Side-chain choices for a minibinder against MerR

How does a binder cover a surface where oily and aromatic side chains lie among charged ones? Burying nonpolar groups is generally favorable, but taking water away from a charge is costly unless a polar partner replaces it. This mostly helical site on the Enterococcus regulatory protein MerR poses that problem to a minibinder of 90 residues in four helices.

The target sequence: MKINELAKLYDITAHTLRYYEKLGLITPDYDENGYRNYSYEHIEQLNTIRDLRYFDVSITEIADYLKQKEISKTKELLAFEIEALHQLISDSQKKNRTINRTCPVN

The starting binder: SEEEYVRLDLRLLELFMRIMDELDRAGVDSKLARRIMVPYVVYGIRAADAVEDALLSLVSDEEIRRRIRKLFSEAKEATREIDRMYREAQ

Predicted starting complex, target first:
Amino acid sequence: MKINELAKLYDITAHTLRYYEKLGLITPDYDENGYRNYSYEHIEQLNTIRDLRYFDVSITEIADYLKQKEISKTKELLAFEIEALHQLISDSQKKNRTINRTCPVN
Amino acid sequence: SEEEYVRLDLRLLELFMRIMDELDRAGVDSKLARRIMVPYVVYGIRAADAVEDALLSLVSDEEIRRRIRKLFSEAKEATREIDRMYREAQ
Repeated sequence: MKINELAKLYDITAHTLRYYEKLGLITPDYDENGYRNYSYEHIEQLNTIRDLRYFDVSITEIADYLKQKEISKTKELLAFEIEALHQLISDSQKKNRTINRTCPVN
Repeated sequence: SEEEYVRLDLRLLELFMRIMDELDRAGVDSKLARRIMVPYVVYGIRAADAVEDALLSLVSDEEIRRRIRKLFSEAKEATREIDRMYREAQ
């Protein structure tokens, strides 16, 4: 898929896609004529960028996540991330929690 | 098709937004809930059960828990379809 086709599909500009390449977030293949060629792998990466931006993840953190995901696809890294998640919950639970508003009153 | 693939991911994002709304109703801190969701966004179906369990551990209201479980069931189904479309395109 060419840069203008992909930009149209996501309702973004070709400038944004070149910016993502400059930052190393998406690295397209180049054809014999020097034009960018995007595959389903790049579309999947772009979905991930869009979704993480919705969750207020910074561009720097997104780059780190995409690099980590690209380098490793092993169960060991997923297990490490799950353990980090448990630590995040534990740290949060050391603070007082707001009373649940939907709790019934007897 | 690529358009269908993008549209299905937008459906998944919408389901995530509805899960976040339920967590807000339960009084769960928005920043915490967002951080817990990130592994699902990055790792997909392989992280989905762990993320669901983590979020549910913060919710005591049974009606909210039931709605979150249903939304996760729908999200996991969409994620599996996204993965299937990706494999078939290879």

Every gain, loss or lack of change described here is a computational estimate, as is every structure, and none is measured. Mutations are always in the binder. Each mutant is built from and compared with the incumbent, the best design so far.

1. What happens with R34->D in helix 2 and A89->G in helix 4? Predicted binding is greatly reduced. R34 starts with a salt bridge to target D56, a hydrogen bond to the backbone of target Y54 and contact with target F55, while A89 rests on target Y40. The mutant cannot be placed reliably. Charge repulsion or a helix loosened by glycine could be responsible.

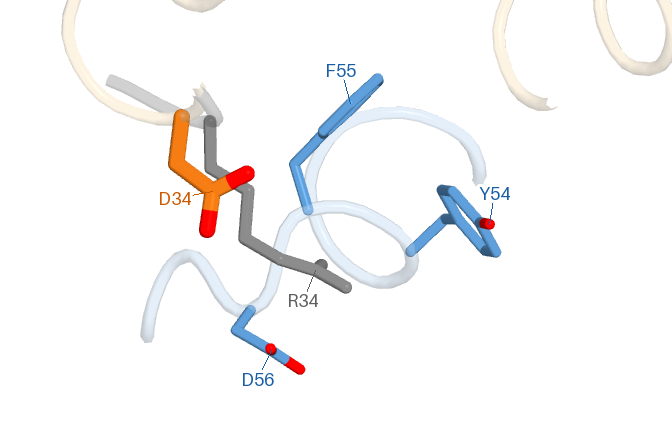
R34->D laid onto the earlier pose near target Y54, F55 and D56, with the old side chain gray, the new one orange and target residues blue. These views use one predicted model apiece and draw its polar contacts as dashes; some don't hold up in repeat predictions, and the text doesn't count them.

2. Does I36->M in helix 2 make a difference? Predicted binding is essentially unchanged, and the starting design stays. Isoleucine lies against target L85 and I89, whereas the more flexible methionine finds no lasting partner, so these contacts seem dispensable here.

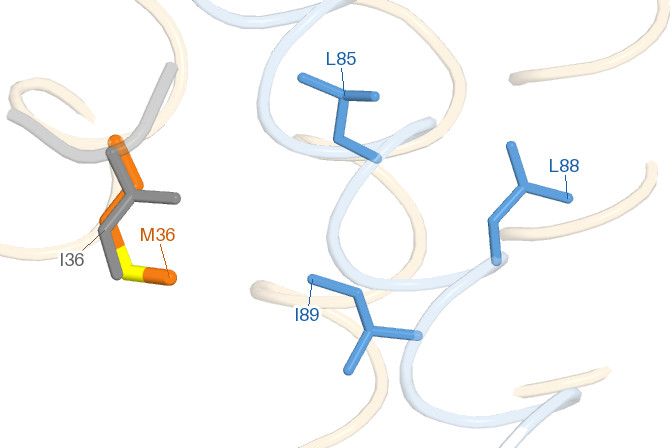
I36->M beside target L85, L88 and I89.

3. How does F16->L in helix 1 fare with Y43->K in helix 2? The pair brings a large predicted loss. In the incumbent, F16 meets target F55, and Y43 meets target L78 and E81. With both rings gone, no dependable bound arrangement emerges, and neither mutation can be singled out.

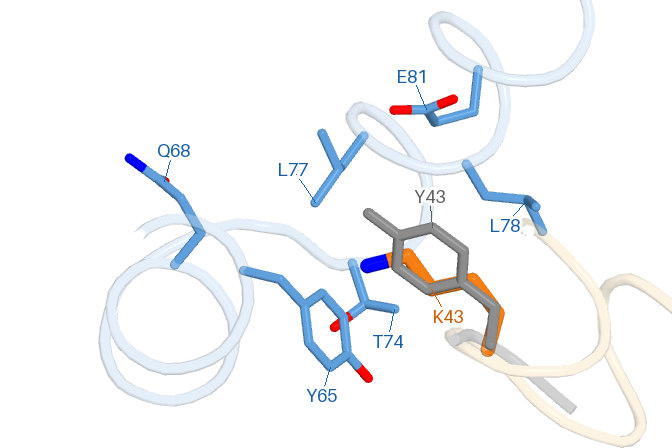
Y43->K near target Y65, L77, L78 and E81.

4. What about S57->Y in helix 3 with A89->R? This mutant is expected to be a weaker binder. Tyrosine settles against target I89 and Q93, which serine only grazes, and arginine keeps alanine's contact with target Y40. The fuller contact does not explain the loss.

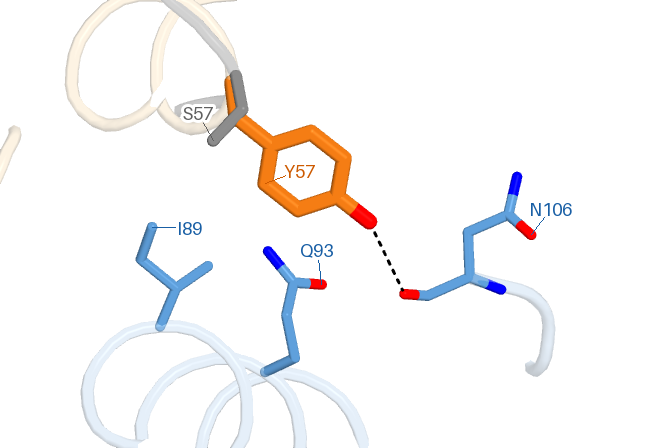
S57->Y beside target I89, Q93 and N106.

5. What does L13->F do in helix 1? Predicted binding is improved, and this mutant becomes the incumbent. Leucine touches target D51 and Y54, and phenylalanine extends that reach to target R50. Nearby, binder L10, F16 and M20 gain contacts with target Y10, D51 and Y54 respectively, although binder V42 loses target L52. The broad ring probably covers this patch better and helps seat the helix.

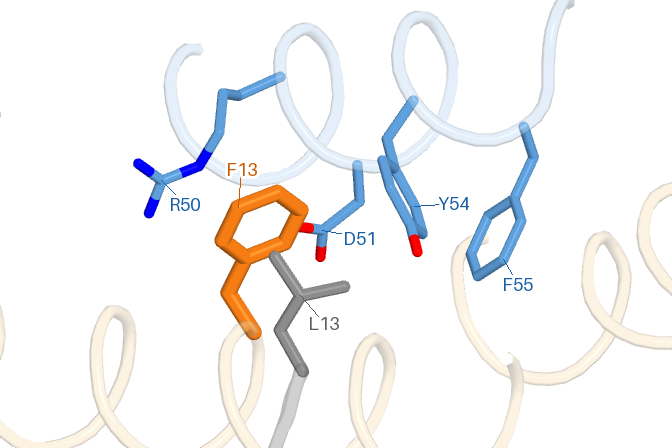
L13->F among target R50, D51, Y54 and F55.

6. How does the site respond to V41->H in helix 2? The result is a predicted loss. Valine nestles among target T48, D51, L52 and F55. Histidine adds a hydrogen bond to target D51 but gives up T48, and binder F16 parts from target D51 and F55. A larger, polar ring apparently disturbs the packing more than its hydrogen bond can repay.

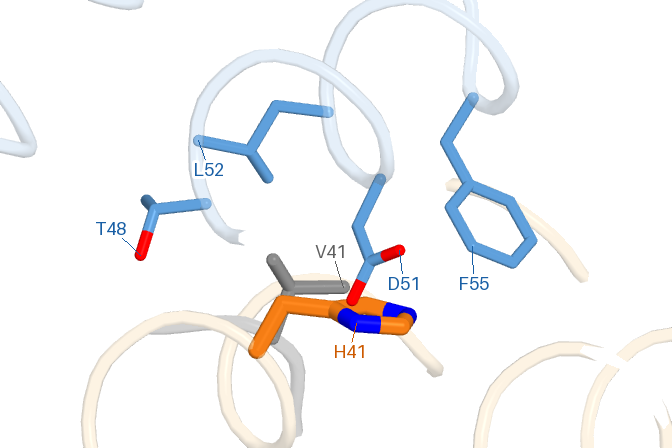
V41->H among target T48, D51, L52 and F55.

7. What if F13->L is combined with V38->I in helix 2? Predicted binding is about the same, so the incumbent keeps F13 and V38. Leucine lets go of target R50, while isoleucine adds target V57 to valine's contacts with target L52 and Y65. Since F13 is favored on its own, isoleucine may be offsetting its removal.

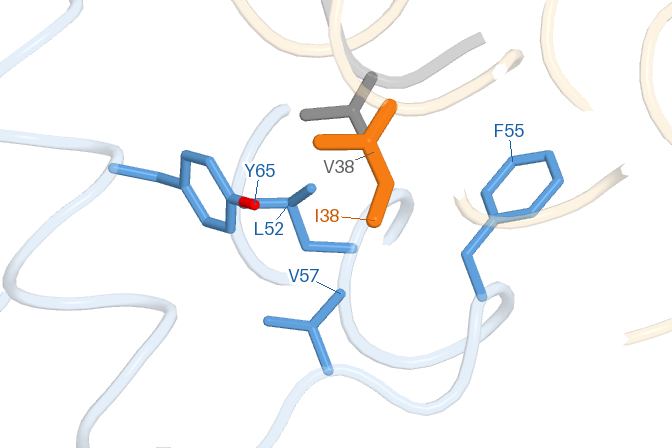
V38->I near target L52, F55, V57 and Y65.

8. What follows from A50->W in helix 3? There is no clear predicted gain or loss, and alanine stays. Alanine touches target I82, and tryptophan also reaches target L85, H86, I89 and P104. Binder L32 and I36 lose contact with target S92 and L85 respectively, so the ring may simply trade some packing for other packing.

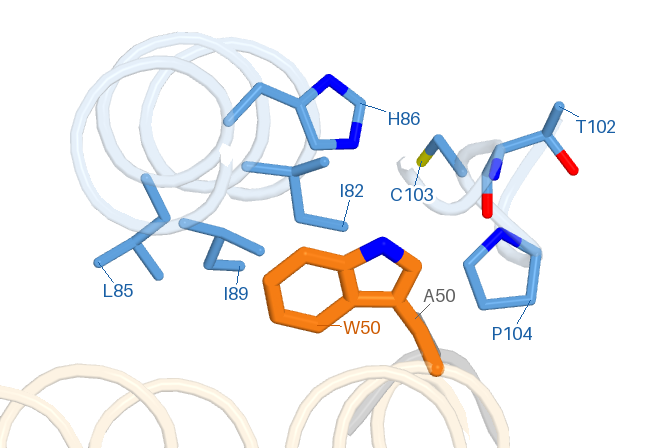
A50->W beside target I82, L85, H86, I89 and P104.

9. How does R34->L fare alongside R46->K in helix 3? Predicted binding is sharply reduced. Leucine retains target F55 but forfeits the salt bridge to target D56, while lysine, like arginine, lies against target L78. Binder M20 also loses target Y54 and F55. The missing bridge is a tempting explanation, but this pair does not isolate it.

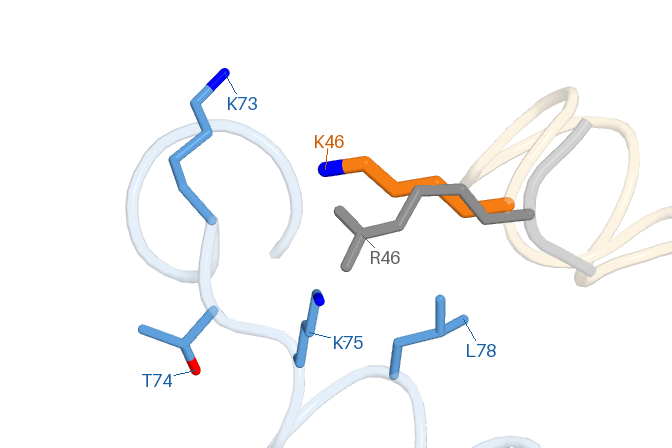
R46->K near target K73, T74, K75 and L78.

10. What comes of L10->E in helix 1 with Y43->F? A much weaker binder is expected. Leucine rests on target Y10, whereas glutamate only brushes target L9 and R50. Phenylalanine preserves tyrosine's contacts with target L77, L78 and E81, which makes the charge replacing L10 the likelier cause, though it is not tested alone.

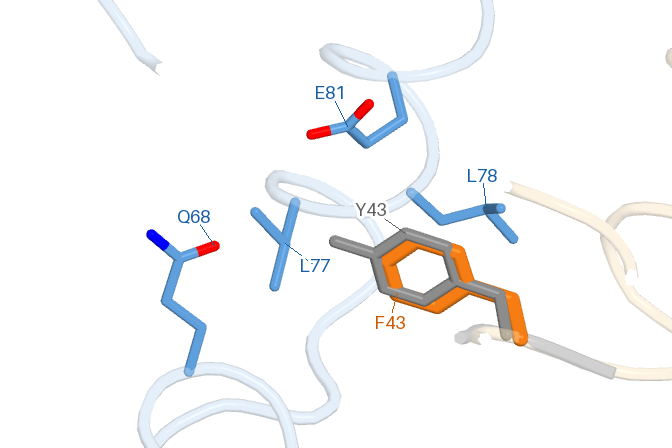
Y43->F beside target Q68, L77, L78 and E81.

11. What is the effect of M37->V in helix 2 with A89->Y? Predicted binding is reduced. Old and new side chains share the same partners, target F55 for position 37 and target Y40 for position 89. Binder F16 and M20 lose target D51 and Y54 respectively, but other contacts form, and the cause remains unclear.

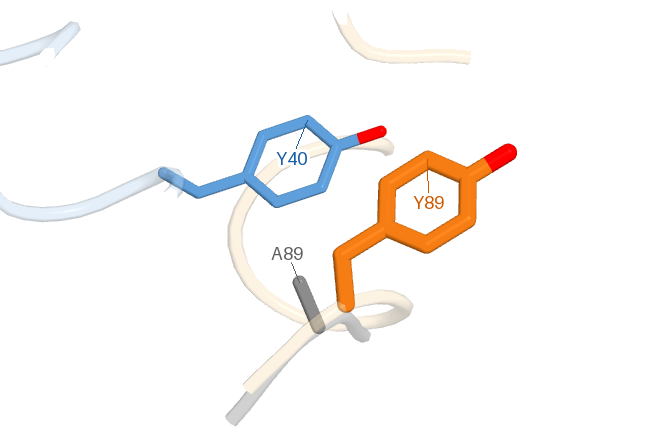
A89->Y next to target Y40.

12. Do Y43->R and R46->Q shift the balance? Predicted binding is roughly unchanged, and neither is kept. Arginine maintains tyrosine's contacts with target L77 and L78, forms a salt bridge to target E81 and hydrogen-bonds to the backbone of target S72. Glutamine largely withdraws from target L78, so opposing effects may cancel.

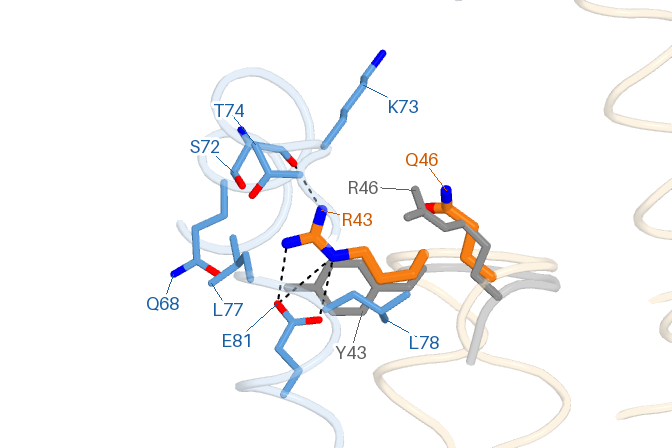
Y43->R and R46->Q near target S72, L77, L78 and E81.

13. What happens when L10->P accompanies S57->D? The predicted loss is large. L10 normally meets target Y10, and S57 skims target I89 and Q93, but the mutant has no trustworthy placement. Proline lacks the backbone hydrogen that a helix uses for bonding and may distort helix 1, although aspartate could also contribute.

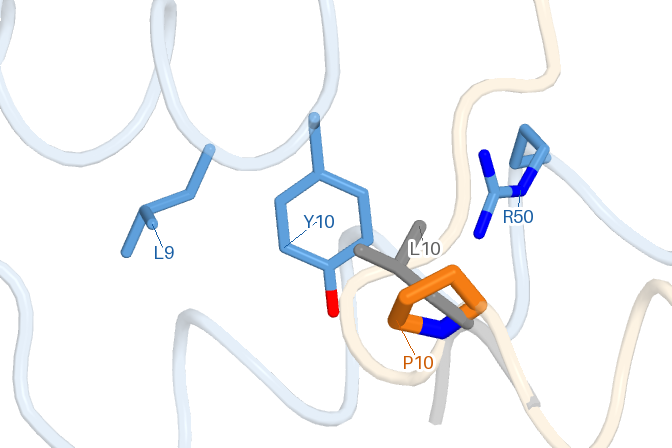
L10->P laid onto the earlier pose near target L9, Y10 and R50.

14. How do E2->L and M17->K, both in helix 1, perform? They give a predicted gain and pass into the new incumbent. Leucine loses glutamate's hydrogen bond to the backbone of target M1, but still touches target M1, Y40 and I43 and adds S39. Lysine, like methionine, lies along target Y54. A nonpolar side chain may suit position 2 better, but the credit belongs to the pair.

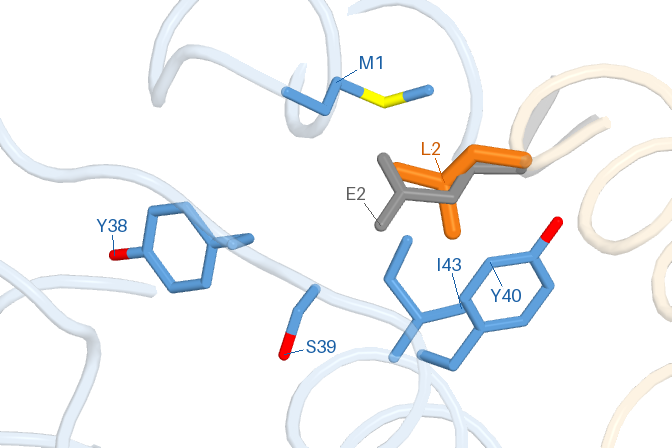
E2->L among target M1, S39, Y40 and I43.

15. What does D9->R in helix 1 do together with Y43->F? Predicted binding stays about level, and the incumbent stands. Arginine still touches target N47 but loses aspartate's hydrogen bond to it, gaining a salt bridge to target E44 and a backbone hydrogen bond to target R50. Phenylalanine keeps target L78 and E81 and exchanges K73 for L77, suggesting that tyrosine's hydroxyl is not essential here.

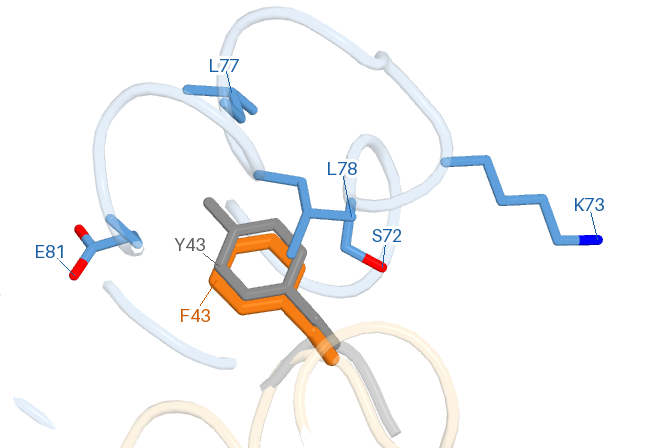
Y43->F near target K73, L77, L78 and E81.

16. What about R34->V alone? Predicted binding is effectively unchanged, and arginine stays. Valine holds on to target F55 while losing the salt bridge to target D56. The bridge thus appears dispensable in this incumbent, a reason for caution in blaming it for the earlier paired losses.

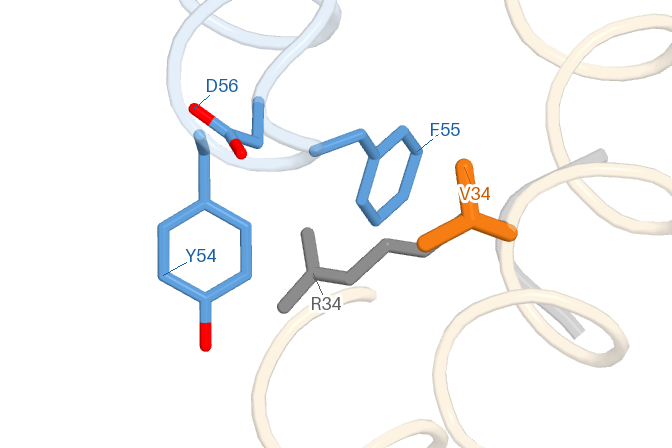
R34->V beside target Y54, F55 and D56.

17. Does A47->G in helix 3 alter the picture? The mutant is expected to bind about equally well and is not adopted. Both residues make only glancing contact with target L78, so the methyl group probably contributes little to the interface.

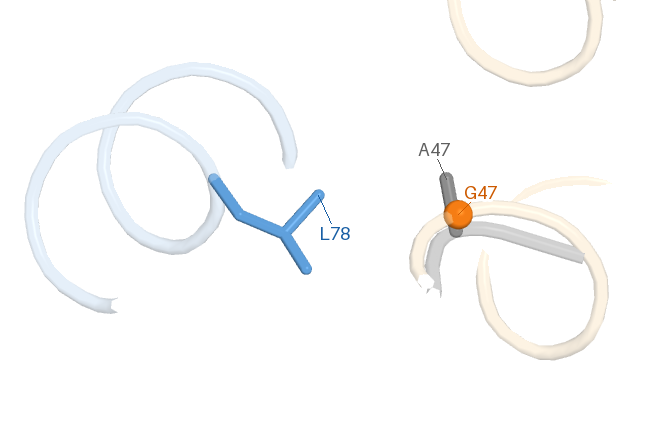
A47->G next to target L78.

18. What results from D9->N with P39->L in helix 2? Predicted binding is improved, and both are carried forward. Asparagine keeps the hydrogen bond to target N47, and its backbone bonds to target R50, as also seen with R9 without a gain. Leucine, like proline, touches target L85, while binder V42 gains contact with target Q68 and K69. Removing a negative charge near target D51 or freeing helix 2 of a proline could each help, but their effects are not separated.

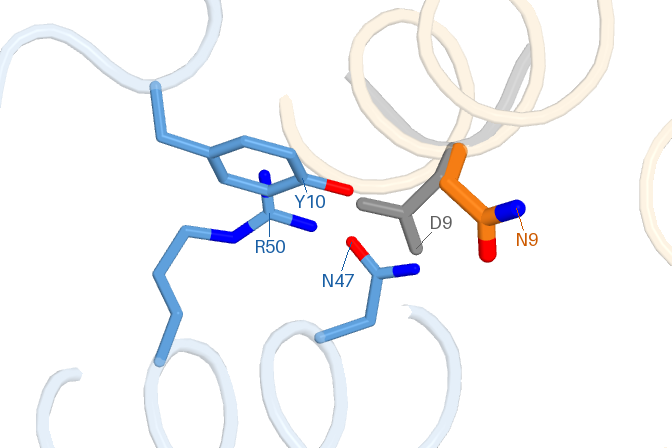
D9->N near target Y10, N47 and R50.

The best design overall combines E2->L, D9->N, L13->F, M17->K and P39->L, and is expected to be a much stronger binder than the start, with a confidently modelled interface.

Its sequence: SLEEYVRLNLRLFELFKRIMDELDRAGVDSKLARRIMVLYVVYGIRAADAVEDALLSLVSDEEIRRRIRKLFSEAKEATREIDRMYREAQ

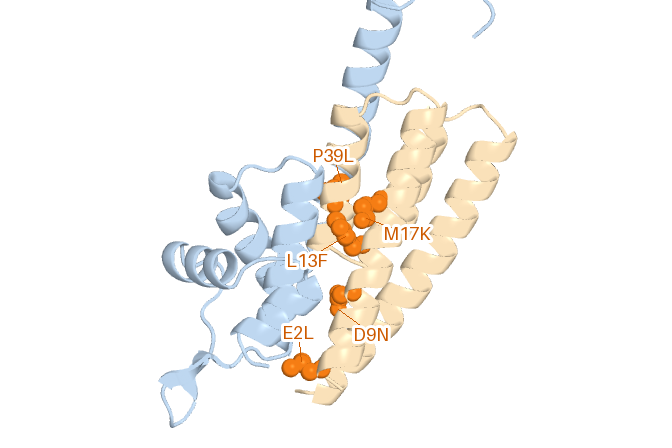
The whole final complex, with the target pale blue, the binder pale orange and side chains that differ from the start as orange spheres.

So what does this target want from a binder? The predictions favor a largely nonpolar face on helices 1 and 2. At its center, binder F13, F16, M20, M37, V38 and V41 cover the patch around target D51, L52, Y54 and F55. The clearest preferences, each from a single mutation, are for an aromatic ring over leucine at position 13 and for compact, nonpolar valine over histidine at 41.

Paired mutations more tentatively favor leucine at binder positions 2, 10 and 39, a neutral hydrogen-bonding side chain at 9 and lysine at 17. Position 43 can meet target L78 and E81 with tyrosine, phenylalanine or arginine, depending on the accompanying mutations.

The predictions argue against glutamate or proline at binder position 10, and suggest care in replacing A89, although these changes appear only in pairs. They also give no general reward for more contact, since added bulk at binder position 50 and new salt bridges from 9 or 43 all come without a clear predicted gain.